Engineer: How can a small helical binder cover exposed aromatic rings while also satisfying the backbone groups and charges around them? That is the problem at this site on UPF0102 protein HY58_16290, from Flavihumibacter.

The target is MRIHLDTGRSGEKLAAEWLSQRGYTILACNWKYGRKEIDIIASLDNILHFIEVKTRRGHGFGMPEEQVTRKKLKNIKTAAEAYLETFPQWRRVQFDIVSIIYAPGGHNIQLLEDIS

The starting 67-residue minibinder is MSVEEKIKPYQEAMKQTLEQAEKILKDPNLSPEDREKQMEYFNQAQQRHPKIIAKLRKLLEKEKKKQ

Computed backbone of the complex, before any changes:
Amino acid sequence: MRIHLDTGRSGEKLAAEWLSQRGYTILACNWKYGRKEIDIIASLDNILHFIEVKTRRGHGFGMPEEQVTRKKLKNIKTAAEAYLETFPQWRRVQFDIVSIIYAPGGHNIQLLEDIS
Amino acid sequence: MSVEEKIKPYQEAMKQTLEQAEKILKDPNLSPEDREKQMEYFNQAQQRHPKIIAKLRKLLEKEKKKQ
Repeated sequence: MRIHLDTGRSGEKLAAEWLSQRGYTILACNWKYGRKEIDIIASLDNILHFIEVKTRRGHGFGMPEEQVTRKKLKNIKTAAEAYLETFPQWRRVQFDIVSIIYAPGGHNIQLLEDIS
Repeated sequence: MSVEEKIKPYQEAMKQTLEQAEKILKDPNLSPEDREKQMEYFNQAQQRHPKIIAKLRKLLEKEKKKQ
């Protein structure tokens, strides 16, 4: 993937590249509405995905998605509503987490779908 | 968020949307299918932005008359 969106974070760039390799069309990165932000907006198979990227390092227990609070999800939904004012054709939307776990020698990426 | 408080964030979000779409369209490796989708999204944003801003400004005008 050669998308030159300014994500400002290496994890978000990695997630966008990973999604693109899996057939997602990346529509926006670090999309801001006031003080709220959506990390990645992407589409696949007529579904619009609003994606939060979470990273974790090391040997601890606990999944990265456990760090997405109800307040954070509410903020993402508010920003998504603003986005959809411009693109009202989307009938199916989904809120997902891309989880990146860094370890020596690399990283592991997982997609957790439909967390709302 | 009042109507007045929504106008600026929405204008900034729209500018951002158009700028990001333009960046994607400049990628020489973009597939023809993805280029068509991005062009469609760019055109939709350009077409809808002034309509949404006009709607918000009308609502703001009504709120001011009520006050």

Analyst: Its two helices meet the target's strand residues Trp31 and Tyr33 and a helix end around Glu85, Thr86 and Phe87. Every structure and effect here is computed by a model, with no experimental confirmation.

Engineer: What does mutating the binder to P9I/A13P/D27E do?

Analyst: It is predicted to weaken binding greatly, leaving no reliable pose. Binder Pro9 lay against target Tyr33 and Ala13 against Trp31, while Asp27 had no steady partner. A new mid-helix proline, lacking an amide hydrogen, may disrupt that surface.

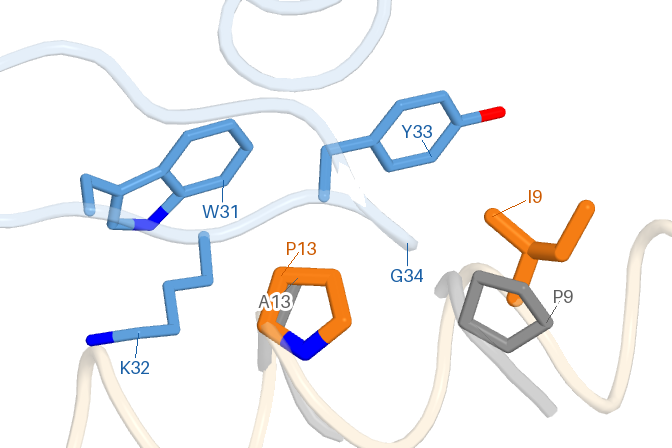
A13P and P9I near target Trp31 and Tyr33, with old side chains gray, new ones orange and target residues blue. Only one of the repeated predictions is pictured each time, with dashes for its possible hydrogen bonds; only those that persist from model to model count as bonds in the text.

Engineer: And K37H/I52L, again from the start?

Analyst: The pair is predicted to destabilize the complex severely. Binder Lys37 only grazed target Thr25, and Ile52 rested on Glu85. The variant has no dependable placement, and those modest contacts don't explain why.

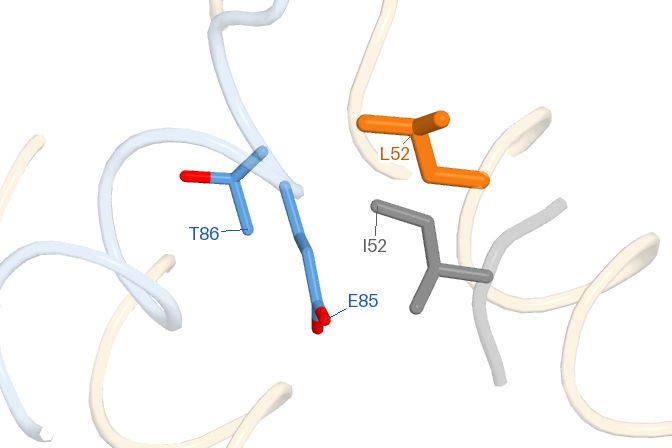
I52L beside target Glu85 and Thr86.

Engineer: What about K6R/I52V?

Analyst: This is predicted to strengthen binding and becomes the best design so far. Binder Lys6 brushed target Tyr33, whereas Arg6 forms a salt bridge with Glu85. Val52 keeps its Glu85 contact, and binder Met1 gains Tyr33. Charge pairing may help, though neither mutation is tested alone.

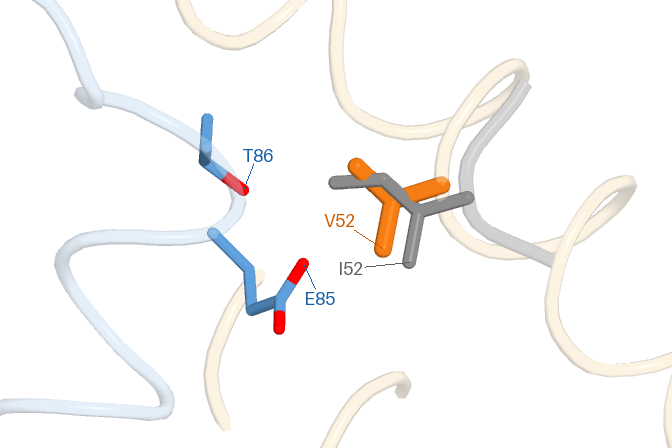
I52V with target Glu85 and Thr86.

Engineer: How does adding T17I/Q38M/R48N fare?

Analyst: It is predicted to stabilize the complex, so all three stay. Binder Ile17 trades threonine's hydrogen bond to target Trp31 for packing against Trp31, Tyr83 and Phe87, a natural setting for a hydrophobic side chain. Binder Asn48 adds a hydrogen bond to target Thr86's backbone. These gains plausibly outweigh losing the Arg6 salt bridge and binder Gln38's hydrogen bond to target Ile26's backbone.

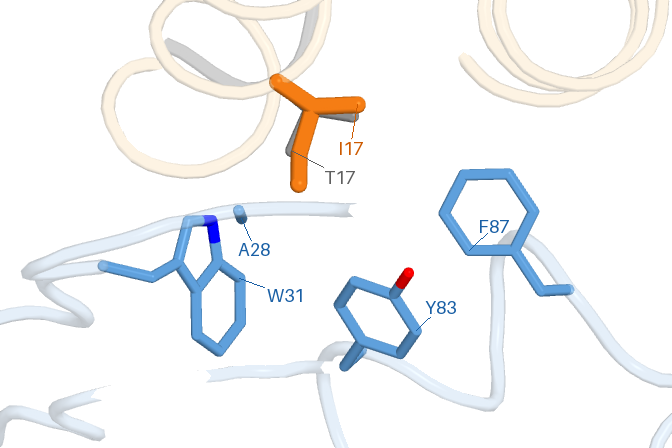
T17I among target Trp31, Tyr83 and Phe87.

Engineer: Next is Q20N/I24V.

Analyst: Binding is predicted to weaken sharply, with no trustworthy pose. Binder Gln20 hydrogen-bonded to target Cys29's backbone, and Ile24 skimmed Ile26. Asparagine keeps the amide but may be too short to reach.

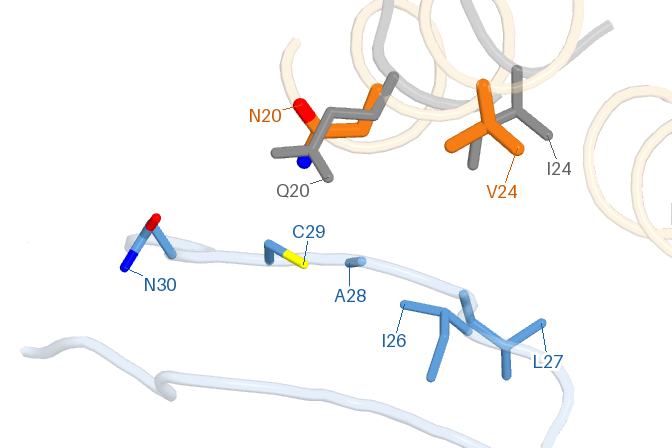
Q20N and I24V near target Ile26, Ala28 and Cys29.

Engineer: What happens with Q44Y/A45L?

Analyst: They are predicted to destabilize the complex badly, and the binder finds no clear position. Its Gln44 and Ala45 both touched target Phe87, with Gln44 also hydrogen-bonding to Gln89. Larger side chains may crowd the ring.

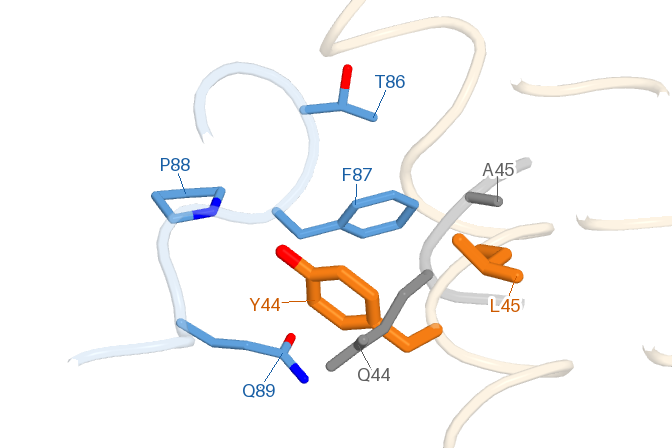
Q44Y and A45L near target Phe87 and Gln89.

Engineer: And Q20L/V52L?

Analyst: This step is predicted to weaken binding substantially, without a credible pose. Binder Val52 sat against target Glu85. Leucine at binder position 20 cannot make glutamine's hydrogen bond to target Cys29, a possible cause.

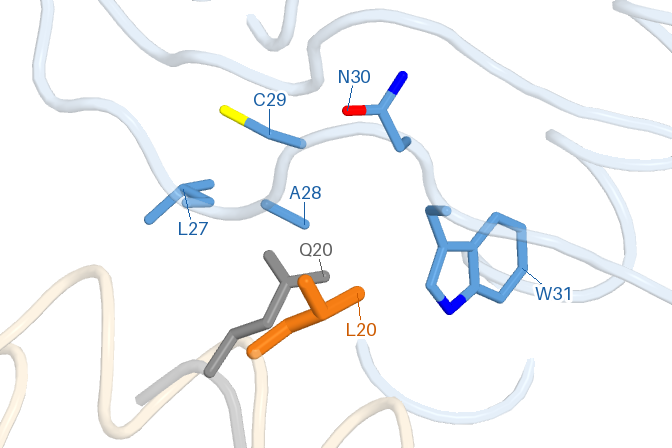
Q20L, overlaid on the earlier design's pose, near target Ala28 and Cys29.

Engineer: What comes of Y10L/A45Y/N48L?

Analyst: The complex is predicted to be greatly destabilized, its arrangement uncertain. Binder Tyr10 and Asn48 both hydrogen-bonded to target Thr86, which leucine side chains cannot do, and Tyr45 adds bulk where alanine met Phe87. Any of these could matter.

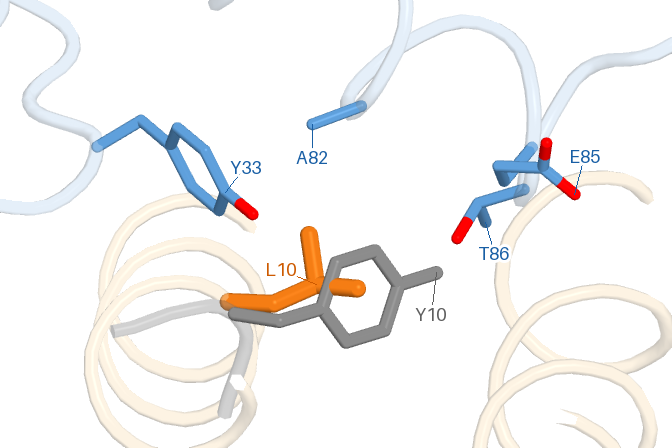
Y10L, overlaid on the earlier design's pose, near target Tyr33, Ala82 and Thr86.

Engineer: How about Q20E/M38H?

Analyst: Together they are predicted to weaken binding markedly. Binder Glu20 loses glutamine's contacts with target Ala28 and Cys29, while His38, like methionine, only skirts Thr25 and Ile26. A carboxylate cannot donate a hydrogen bond, which may explain the loss.

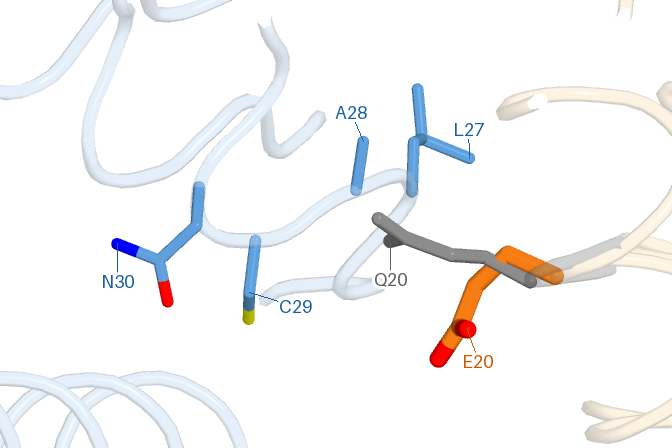
Q20E near target Ala28 and Cys29.

Engineer: Where does Y10H/A13G leave us?

Analyst: It is predicted to strengthen binding, making it the best design so far. Binder His10 still lies against target Tyr33 and Ala82, but hydrogen-bonds to Tyr33 instead of Thr86. Binder Gly13 gives up alanine's packing yet keeps the backbone hydrogen bond to target Trp31. Smaller residues may seat the helix better, although the contacts show no obvious gain.

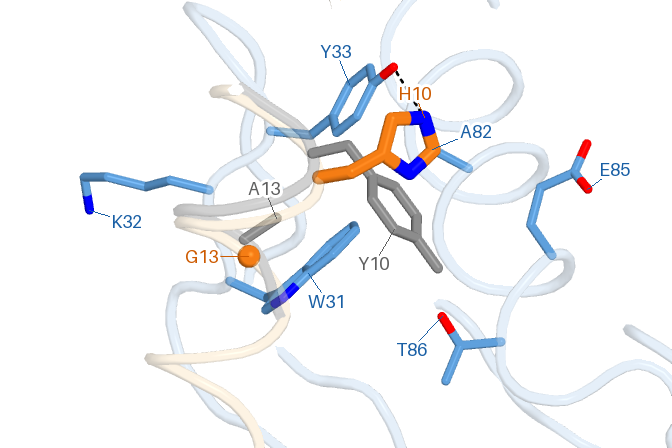
Y10H and A13G near target Trp31, Tyr33, Ala82 and Thr86.

Engineer: What follows from G13P/Y41I?

Analyst: The mutations are predicted to destabilize the complex heavily, and no convincing pose emerges. Proline may distort the binder helix where Gly13 meets target Trp31. Binder Tyr41 contacted target Leu27, Tyr83 and Phe87, and isoleucine lacks both its ring and its hydrogen bond to Tyr83.

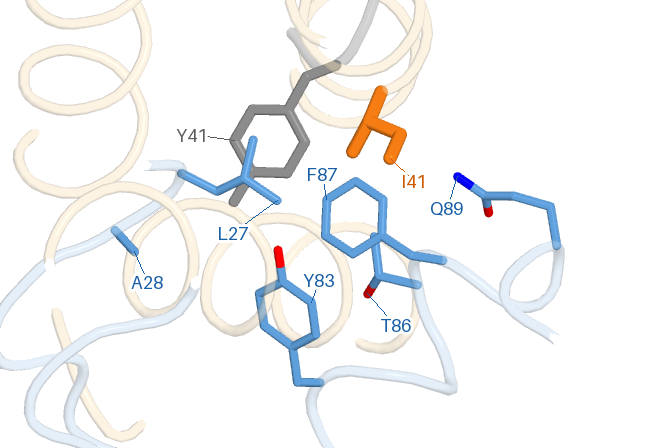
Y41I, overlaid on the earlier design's pose, near target Leu27, Tyr83 and Phe87.

Engineer: And Q16L/Q20K?

Analyst: That combination is predicted to weaken binding drastically, leaving the pose unresolved. The binder's Gln16 and Gln20 hydrogen-bonded to the backbone of target Lys32 and Cys29, respectively. Leucine cannot do that, and lysine changes both charge and reach.

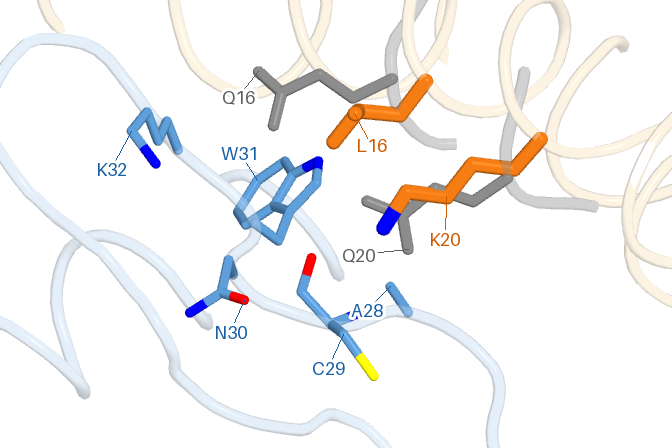
Q16L and Q20K, overlaid on the earlier design's pose, near target Cys29, Trp31 and Lys32.

Engineer: What does P9G/Q16I do?

Analyst: The step is predicted to stabilize the complex and is carried forward. Binder Gly9 touches target Tyr33 and Gly34 more lightly than proline did. Binder Ile16 loses the hydrogen bond but still packs against target Trp31 and Lys32, so nonpolar contact appears sufficient there. That shifts suspicion for the previous step toward Q20K.

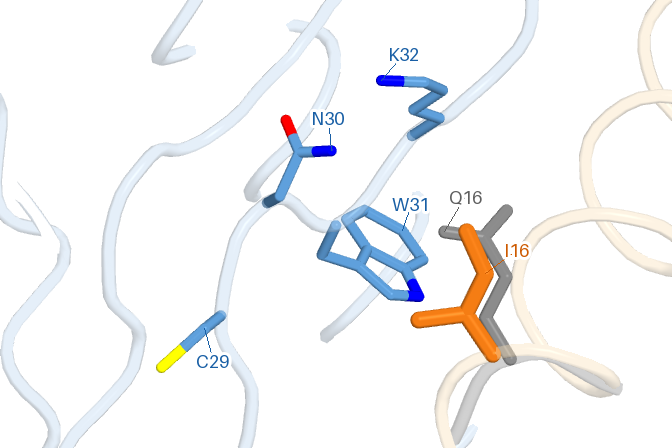
Q16I beside target Trp31 and Lys32.

Engineer: How does D34L/V52I compare?

Analyst: Predicted binding is about the same, so neither is kept. Binder position 34 swaps contact with target Met1 for a glancing one with Thr25. Binder Ile52 reaches target Thr86 as well as Glu85, while gains and losses elsewhere may cancel.

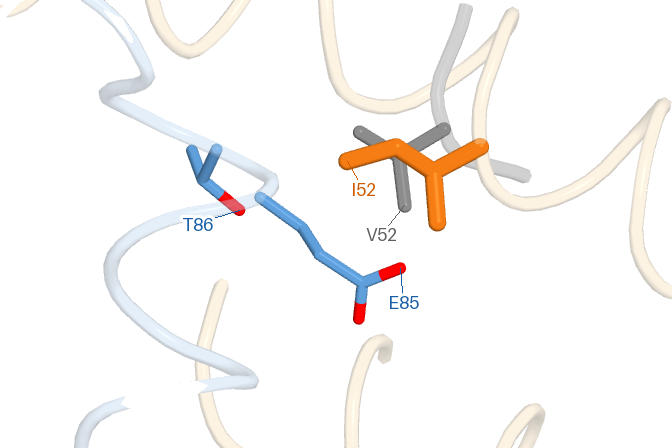
V52I beside target Glu85 and Thr86.

Engineer: What about H10Y/A45M?

Analyst: The complex is predicted to be strongly destabilized, with no settled pose. Binder His10 was hydrogen-bonding to target Glu85, and Ala45 touched Phe87. Earlier designs accommodated Tyr10, so crowding by Met45 seems the likelier cause.

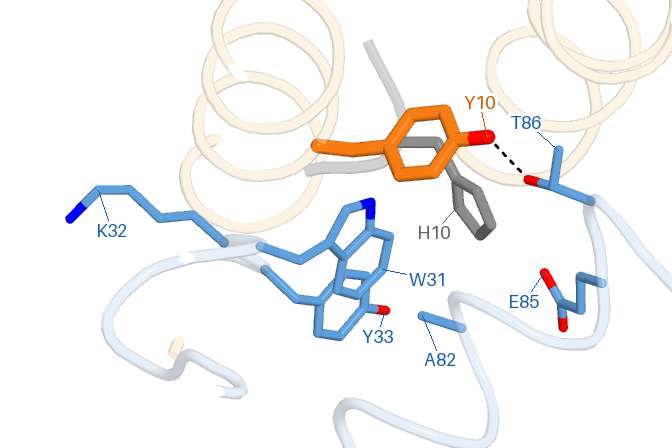
H10Y near target Tyr33, Ala82 and Glu85.

Engineer: And V52L/I53M?

Analyst: These are predicted to leave binding essentially unchanged and are not adopted. Binder Leu52 contacts target Glu85 as valine did, and position 53 stays clear of the target. This tolerance suggests that Leu52's earlier partners, K37H and Q20L, drove those losses.

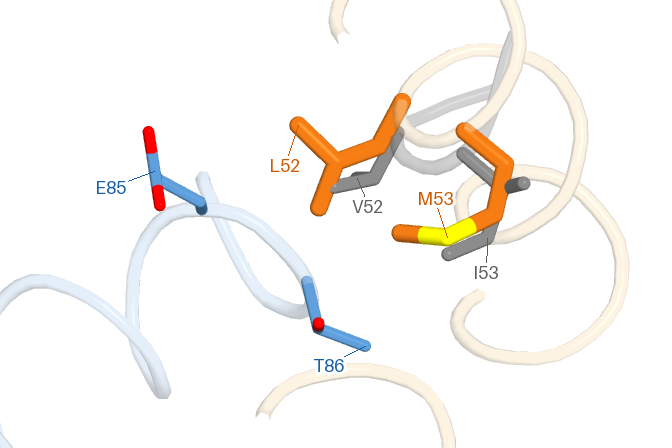
V52L and I53M near target Glu85 and Thr86.

Engineer: Which design comes out best overall?

Analyst: The one reached with P9G/Q16I, which carries K6R/P9G/Y10H/A13G/Q16I/T17I/Q38M/R48N/I52V. It is predicted to bind far more strongly than the start, with a confidently modelled interface in which binder Arg6 again pairs with target Glu85.

Its sequence is MSVEERIKGHQEGMKIILEQAEKILKDPNLSPEDREKMMEYFNQAQQNHPKVIAKLRKLLEKEKKKQ

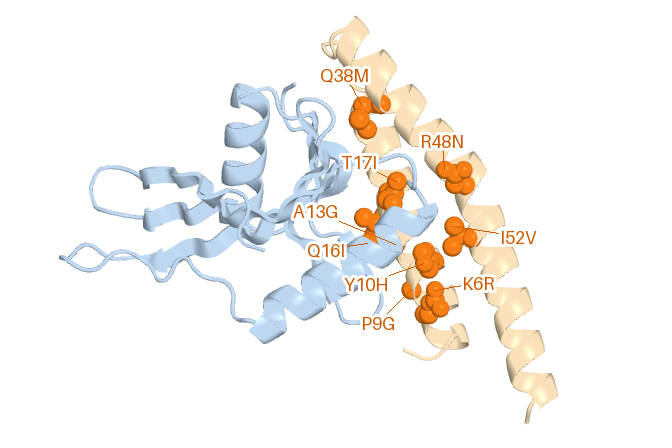
The final complex, with the target pale blue, the binder pale orange and side chains that differ from the start as orange spheres.

Engineer: So what does this target want from a binder?

Analyst: The predictions favor hydrophobic cover for its aromatic rings: binder Ile16 and Ile17 against target Trp31, and Ile17 and Tyr41 against Phe87. Around that, they favor well-placed polar groups, with binder Gln20 reaching target Cys29's backbone, Gln44 meeting Gln89, Asn48 meeting Thr86's backbone, and Arg6 and His10 facing Glu85. Small residues suit binder positions 9, 13 and 45, while 52 accepts valine, isoleucine or leucine.

They argue against proline at binder position 13, bulk at 45 and replacing Gln20. Each of those changes came with other mutations, so these warnings rest on recurring patterns and remain inferences.